Interviewer: A lone histidine, set in a loop, supplies the only aromatic side chain at this site on the GlcG protein, the target for our 67-residue minibinder.

The target sequence is: MRYSLRLDLADAKRIAREARARAKKLGIFVSVVVLHDSGQLIYLERQDRAQFQTPEVAKGKALTAVMMRKPSKDIEDATLSRPTLATFHDGRLPIQGGYPLVSEDVRAGAIGVSGGTPDQDDQIAHAGAQAL

The starting binder is: SEAAYQSFDNLVLIILELNHAIGMKDAKSALRPLKLIKIYAGDNGVNSWYEKAKKKYDKFIEELKKQ

Structure prediction before any mutation:
């Protein structure tokens, strides 16, 4: 039997706070997006110094992770191996920095991060995910 | 169509990711966006956009070698 956690705004803010704490430690400014397991937006923030495209990029990364149930880096790797995967035009953006939110094997949603290097974005997303 | 706009928007966003990696002087992080630009530019029929991105990347790599 499979259950979907009901991720709420308070949960999303906690996850984003931990992601921001990691971004601060890395010395970078980011946008963070938290999506419900349905793919619907719960929370979005852009730090004042993050570039203006970063909210949209973070959302696309998170959408990739929630739809594919994998880190968006895995989907980036798959797309580079099979370019036809780039023809999915449904809001996903298969680049590193999106991560599934899973609690005790139950899907809760996804987090997406943009503003650093791809590896930094992934570290930040993972740190946020651990606060689930 | 909206699907076509989304594919083109993705190309633009990935070009911005390349520019960001170059701005951070991170050669390793610039390579994967460049490869994705080739794919998305082909999908959108604008291969010349990939050629521009390639030239910018190559110039960036040359500048790093002079340090």
């Amino acid at each position: 039997m499979r259950y979907s956690l009901r991720l709420d705004l308070a949960d999303a803010k906690r996850i984003a706070r931990e992601a921001r704490a990691r971004a601060k430690k890395l010395g970078i400014f980011v946008s963070v997006v938290v999506l419900h397991d349905s793919g619907q937006l719960i929370y979005l923030e852009r730090q004042d110094r993050a570039q203006f495209q970063t909210p949209e990029v973070a959302k696309g990364k998170a959408l990739t992770a929630v739809m594919m149930r994998k880190p968006s880096k895995d989907i980036e790797d798959a797309t580079l191996s099979r370019p036809t995967l780039a023809t999915f035009h449904d809001g996903r953006l298969p680049i590193q920095g999106g991560y599934p939110l899973v609690s005790e094997d139950v899907r809760a949603g996804a987090i997406g991060v943009s503003g650093g290097t791809p590896d930094q974005d992934d570290q930040i997303a993972h740190a946020g995910a651990q606060a689930l | 169509s909206e699907a076509a706009y989304q594919s083109f928007d993705n190309l633009v966003l990935i070009i911005l990711e390349l520019n960001h990696a170059i701005g951070m002087k991170d050669a390793k992080s610039a390579l994967r966006p460049l490869k994705l630009i080739k794919i998305y530019a082909g999908d959108n029929g604008v291969n010349s956009w990939y050629e521009k991105a390639k030239k910018k990347y190559d110039k960036f790599i040359e500048e790093l070698k002079k340090q």

Designer: Every structure and binding outcome here is a computational prediction, and none comes from an assay. Each variant is compared with the template, meaning the best design so far.

Interviewer: The starting binder has no reliable pose, so its contacts are unknown. How does Leu36Met, in its second helix, compare?

Designer: It is predicted to bind more weakly, so leucine stays. The pose remains uncertain, leaving no contacts to explain why.

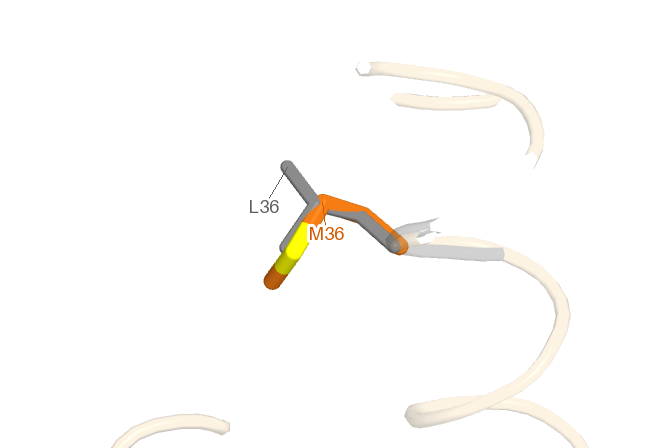
Leu36Met, with the old binder laid onto the new pose, shows the old side chain gray and the new orange, while target residues, otherwise blue, are too distant to appear. Only one of the repeated predictions is pictured each time, with dashes for its possible hydrogen bonds; the discussion ignores those that don't recur across predictions.

Interviewer: Would I regret ordering Asp43Ile, further along that helix, where the aspartate's contacts are equally unknown?

Designer: No, predicted binding improves, and this becomes the template. A credible pose emerges, with Ile43 against the target's Ala86 and Thr87. Their methyl groups probably suit a hydrophobic neighbour better than a carboxylate, which is costly to remove from water.

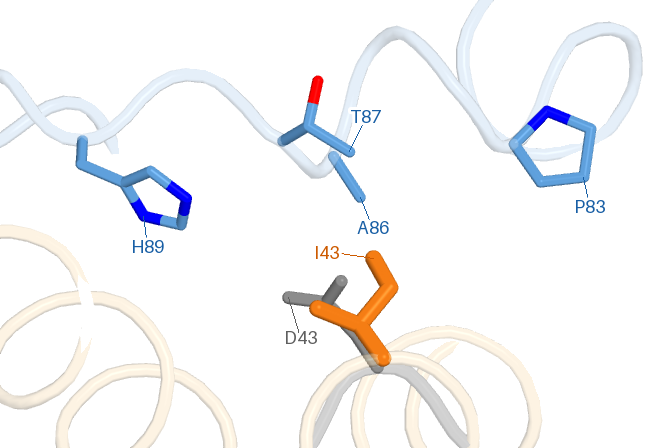
Asp43Ile is shown with target residues Pro83, Ala86, Thr87 and His89.

Interviewer: Glu17, in the binder's first helix, rests against the target's Ile95. Might Glu17Phe bind more poorly?

Designer: Yes, poorer binding is expected, so glutamate stays. The pose becomes uncertain again, perhaps because the rigid ring is hard to accommodate.

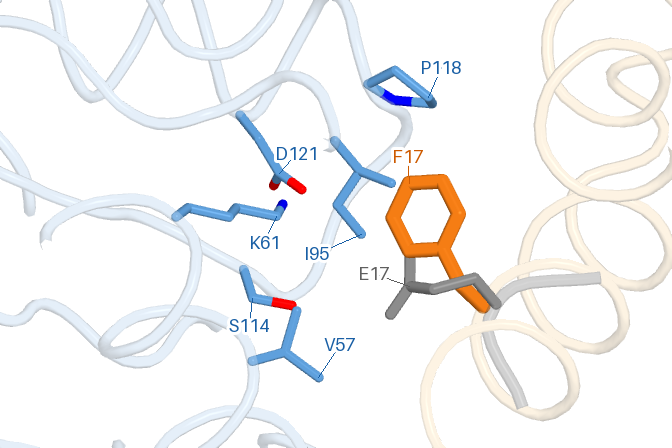
Glu17Phe is shown with target residues including Val57, Lys61, Ile95 and Asp121.

Interviewer: Pro33, in the binder's second helix, makes no consistent target contact. Is Pro33Phe bad news?

Designer: No, it's very good news: predicted binding is far better, and it carries forward. Phe33 lies against the target's Ile95 and Pro118. Binder Glu17 gains contact with target Val57, and binder Leu36 with target Thr79, while binder Arg32 loses its packing against target Glu76. The ring likely covers a hydrophobic patch, and removing proline may also steady the helix.

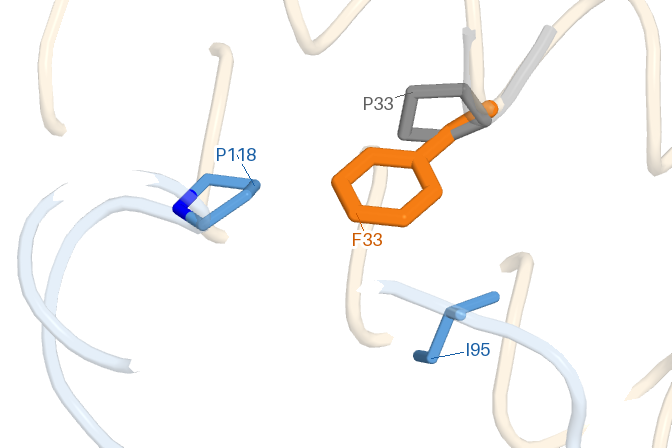
Pro33Phe is shown with target residues Ile95 and Pro118.

Interviewer: Binder Glu17 now touches target Val57. Would Glu17Gly hold on more firmly?

Designer: No, less firmly in the prediction, so the template stands. Gly17 has no lasting contact, and binder Leu36 loses target Thr79. Glycine probably leaves a gap and makes the helix more flexible.

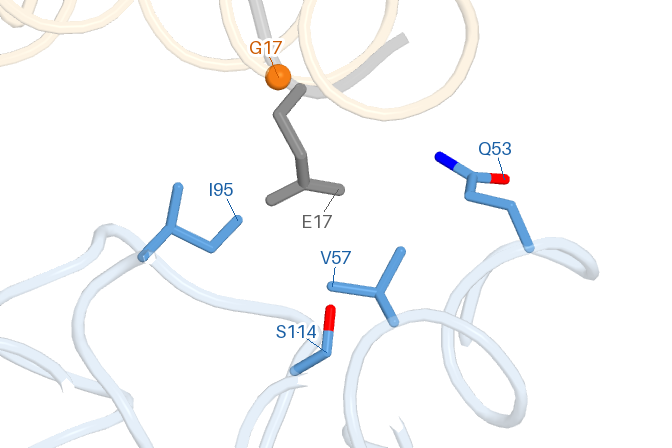
Glu17Gly is shown with target residues Gln53, Val57, Ile95 and Ser114.

Interviewer: In the binder's first helix, Asp9 sits near the target's similarly charged Glu56, while Asn10 hydrogen-bonds to the target's Arg92 backbone and touches its Leu93. How does Asp9Lys/Asn10Val compare?

Designer: It is predicted to bind more tightly, and both substitutions join the template. Lys9 packs against target Glu56 and forms a salt bridge with it, while Val10 only grazes target Arg92, Leu93 and Pro94. Binder Ser7, Ile14 and Tyr40 gain contacts with target His89, Ile95 and Pro94, respectively. Turning repulsion into attraction is a plausible reason, but neither substitution can be credited alone.

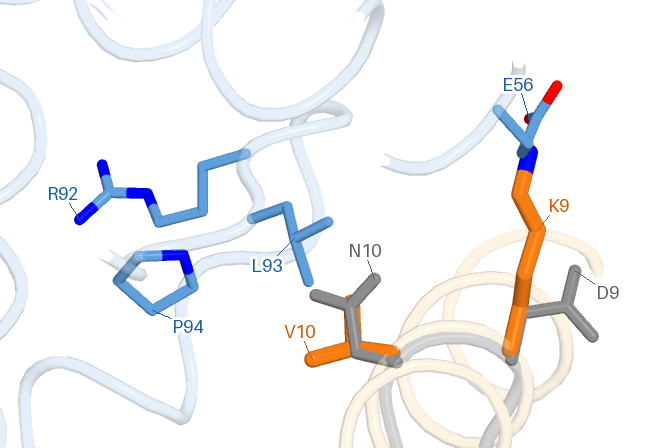
Asp9Lys/Asn10Val is shown with target residues Glu56, Arg92, Leu93 and Pro94.

Interviewer: Leu16, in the same helix, leans on target Gln53. Is Leu16Met an order I'd regret?

Designer: Not really; predicted binding is about unchanged, and leucine stays. Methionine also meets Gln53, so a similarly sized nonpolar chain seems to do the same job.

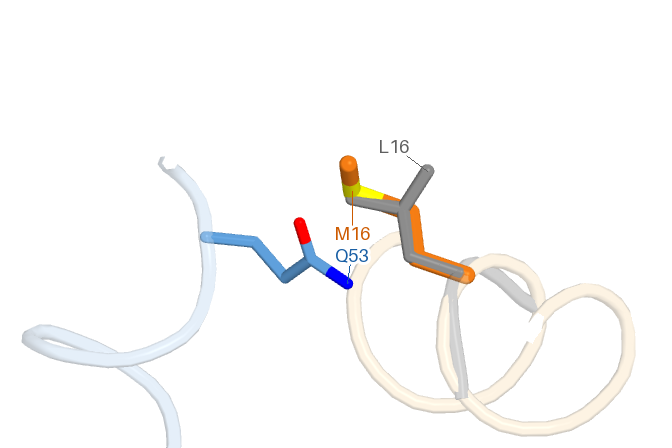
Leu16Met is shown with target residue Gln53.

Interviewer: Gly45, in a binder loop, has no regular partner on the target. Might Gly45Lys weaken binding?

Designer: No, similar binding is expected, and the template is kept. Lysine finds no partner either, which probably explains the indifference.

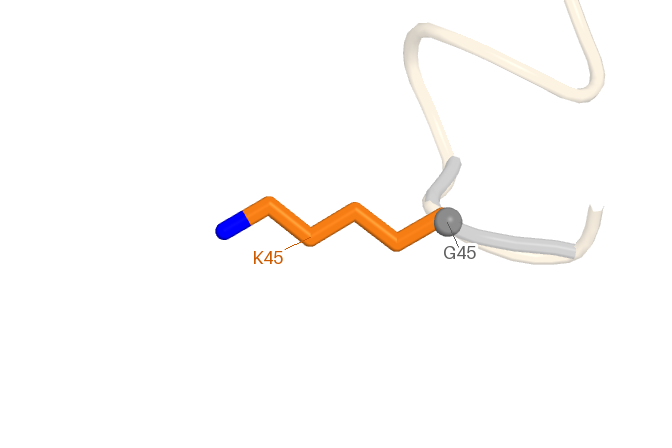
Gly45Lys is shown with no target residue near enough to draw.

Interviewer: In the binder's second helix, Ser29 touches target Pro118, and Ile39 touches target Leu80 and Pro83. Does Ser29Ile/Ile39Phe spell trouble?

Designer: Yes, predicted binding is far worse, and the pair is dropped. Both positions keep their partners, and binder Gln6 and Val10 gain contacts around target Gly91. But binder Lys9 and Ile14 lose packing against target Glu56 and Ile95, and binder His20 loses its hydrogen bond to the target's Gly115 backbone. Added bulk may shift the binder, though this pair cannot say which substitution matters.

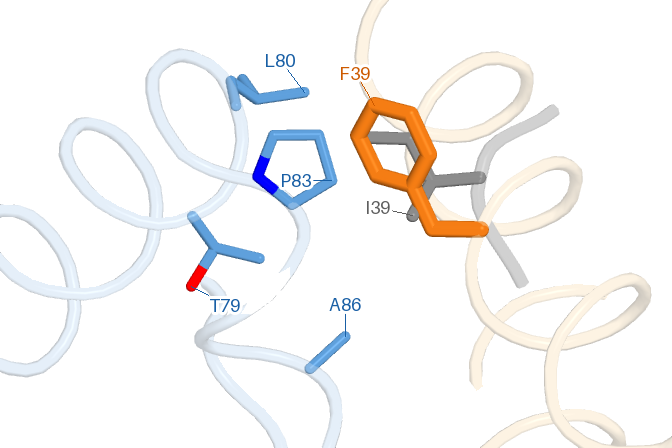
Ile39Phe, from Ser29Ile/Ile39Phe, is shown with target residues Thr79, Leu80, Pro83 and Ala86.

Interviewer: Asp26, in the loop between the binder's helices, contacts target Thr117. Would Asp26Leu give a firmer grip?

Designer: No, the modelled grip is about the same, so aspartate stays. Leucine still meets Thr117. Gains around target Gly91 may offset contacts lost at target Ile95, Gly115 and Pro118.

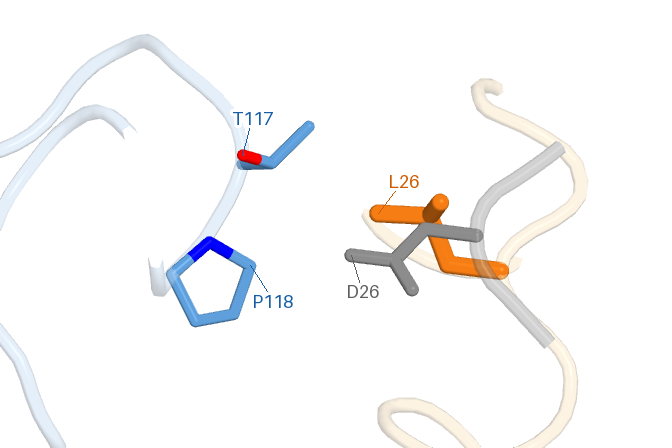
Asp26Leu is shown with target residues Thr117 and Pro118.

Interviewer: Gln6, early in the binder's first helix, just brushes target His89 and Gly91. How does Gln6Lys fare?

Designer: It is predicted to bind much as the template does, and isn't adopted. Lysine skims the same residues, probably too lightly for its charge to matter.

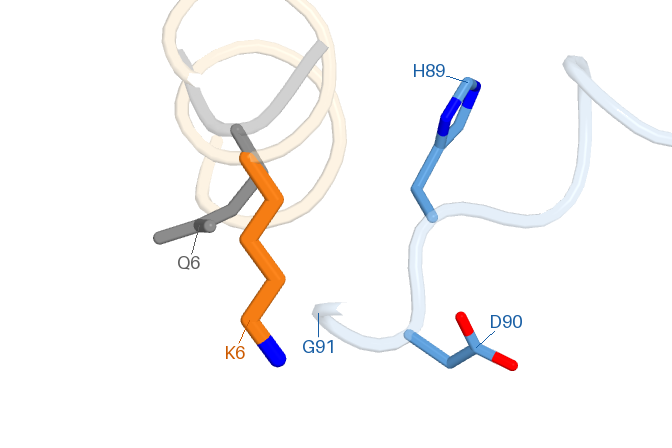
Gln6Lys is shown with target residues His89, Asp90 and Gly91.

Interviewer: Back at binder Asp26, beside target Thr117, would I regret Asp26Tyr?

Designer: Probably; predicted binding gets far worse, so the template stands. Tyrosine keeps the Thr117 contact, but binder Ile14 and Ile43 lose target Ile95 and Thr87. Since leucine is tolerated, the ring's bulk is a likelier cause than the missing charge.

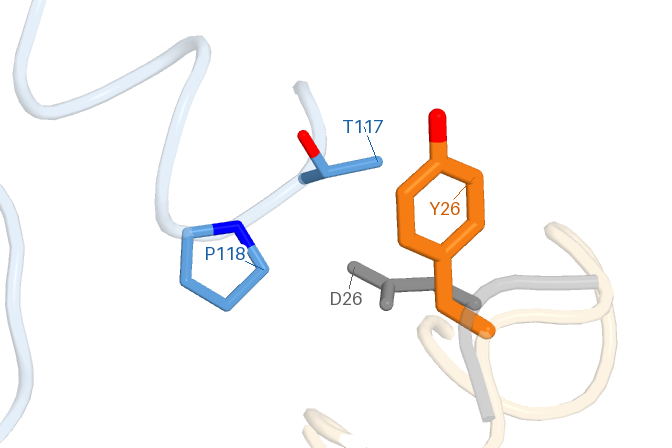
Asp26Tyr is shown with target residues Thr117 and Pro118.

Interviewer: Leu13, in the binder's first helix, nestles among target Glu56, Val57 and Leu93, while binder Asp26 touches target Thr117. Might Leu13Arg/Asp26Glu bind more poorly?

Designer: Yes, far poorer binding is expected, and neither is kept. Glu26 still touches Thr117. Arg13 retains Leu93 and forms a salt bridge with Glu56, but gives up Val57. Binder Lys9 loses its own bridge to Glu56, and binder Ile14 loses target Ile95. Arginine may disrupt a hydrophobic patch while competing with Lys9, although its effect isn't isolated.

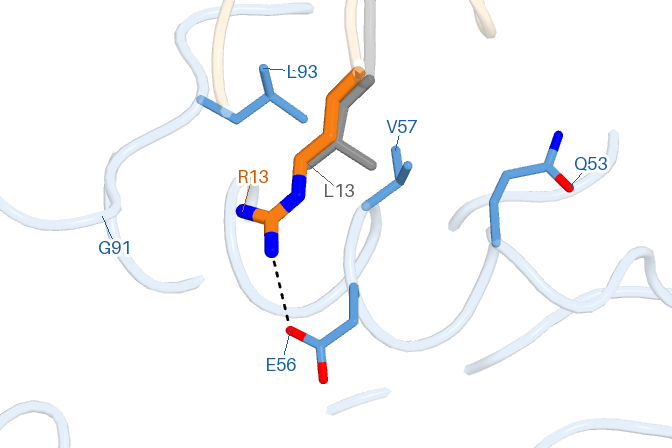
Leu13Arg is shown with target residues Gln53, Glu56, Val57, Gly91 and Leu93.

Interviewer: The binder's neighbouring Ile14 lies against target Leu93 and Ile95. Is Ile14Val bad news?

Designer: Neither good nor bad in the prediction, so isoleucine stays. The shorter valine only just reaches those residues, suggesting that close packing here is not essential.

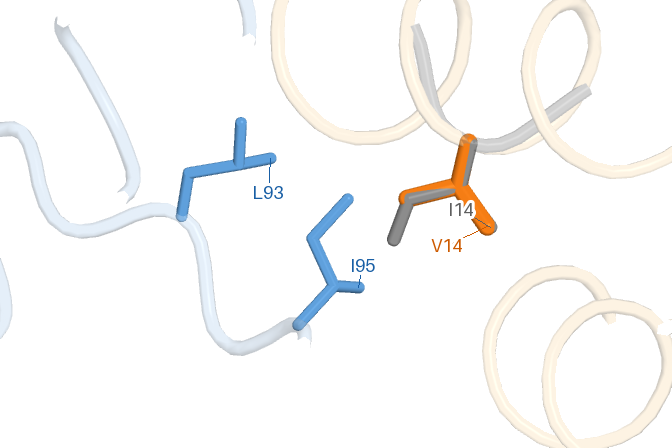
Ile14Val is shown with target residues Leu93 and Ile95.

Interviewer: Binder Glu17 touches target Val57 and Ile95, near the target's negatively charged Asp121, and binder Ile39 touches target Leu80 and Pro83. Would Glu17Ile/Ile39Tyr hold more firmly?

Designer: No, the predicted hold is far weaker, and the template remains. Ile17 keeps only Val57, while Tyr39 touches Pro83 and hydrogen-bonds to Leu80's backbone. Despite gains around target Gly91, the binder's first helix loses contacts with target Glu56, Leu93 and Gly116. The other substitutions at position 17 make glutamate's removal a suspect, but tyrosine could also contribute.

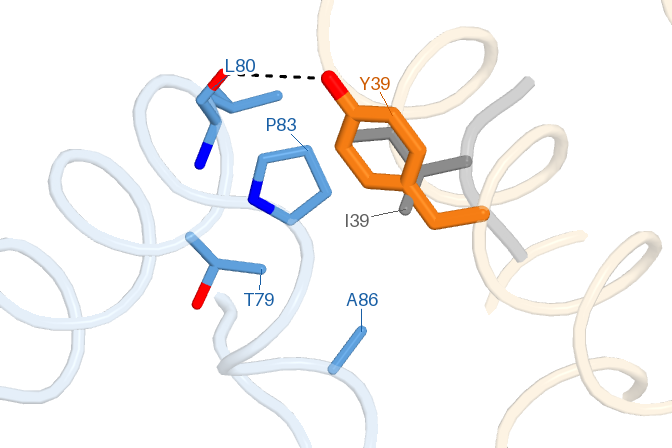
Ile39Tyr is shown with target residues Thr79, Leu80, Pro83 and Ala86.

Interviewer: How does Ile39Phe alone compare, replacing that isoleucine against target Leu80 and Pro83?

Designer: Computed binding is about the same, so isoleucine stays. Phenylalanine keeps both partners, and binder Arg32 and Lys35 gain contact with Leu80. The large loss with Ser29Ile/Ile39Phe therefore probably comes from Ser29Ile or from the combination.

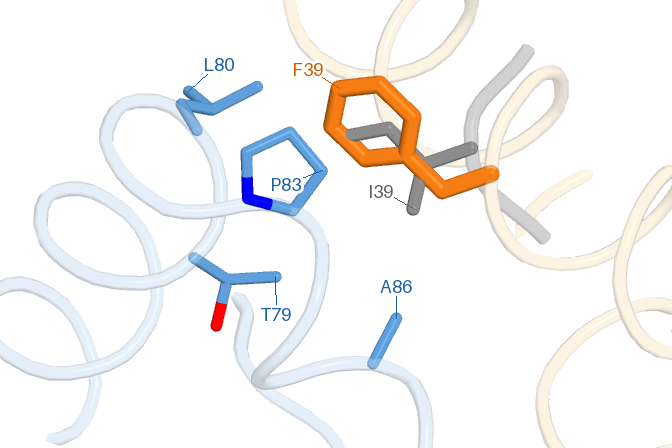
Ile39Phe alone is shown with target residues Thr79, Leu80, Pro83 and Ala86.

Interviewer: Which design ranks best overall?

Designer: Asp9Lys/Asn10Val/Pro33Phe/Asp43Ile, which has a confidently modelled interface and is predicted to bind far better than the start.

Its sequence is: SEAAYQSFKVLVLIILELNHAIGMKDAKSALRFLKLIKIYAGINGVNSWYEKAKKKYDKFIEELKKQ

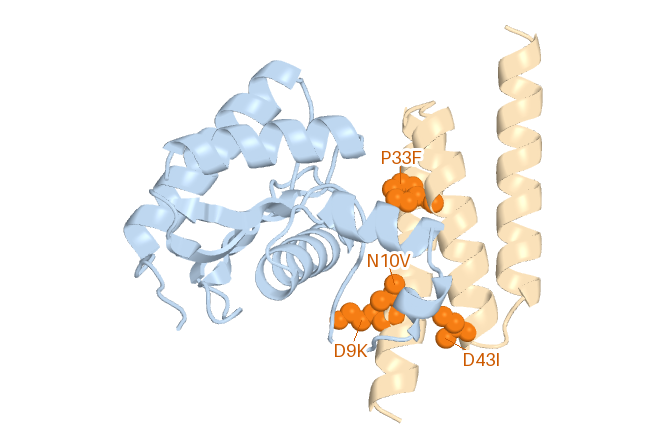
The final complex shows the target pale blue and the binder pale orange, with side chains that differ from the start as orange spheres.

Interviewer: What does this target want from a binder?

Designer: The predictions favor two helices presenting a largely hydrophobic face. The clearest evidence is for phenylalanine at binder position 33, against target Ile95 and Pro118, and isoleucine at 43, against target Ala86 and Thr87. Binder Leu13, Ile14, Leu36, Ile39 and Tyr40 extend that face.

Around it, they favor positive side chains facing target acids: binder Lys9 with Glu56, Lys28 with Asp119, and Arg32 with Glu76 and Asp77. Binder His20 hydrogen-bonds to the target backbone at Gly115 and Gly116. The case for Lys28, Arg32 and His20 rests on modelled contacts alone.

Binder positions 6, 14, 16, 39 and 45 tolerate the single substitutions described. The predictions favor keeping Glu17, despite the nearby like charge, and Leu36 over methionine. They argue against tyrosine at 26 and, less certainly because the evidence comes from pairs, against arginine at 13 and isoleucine at 29.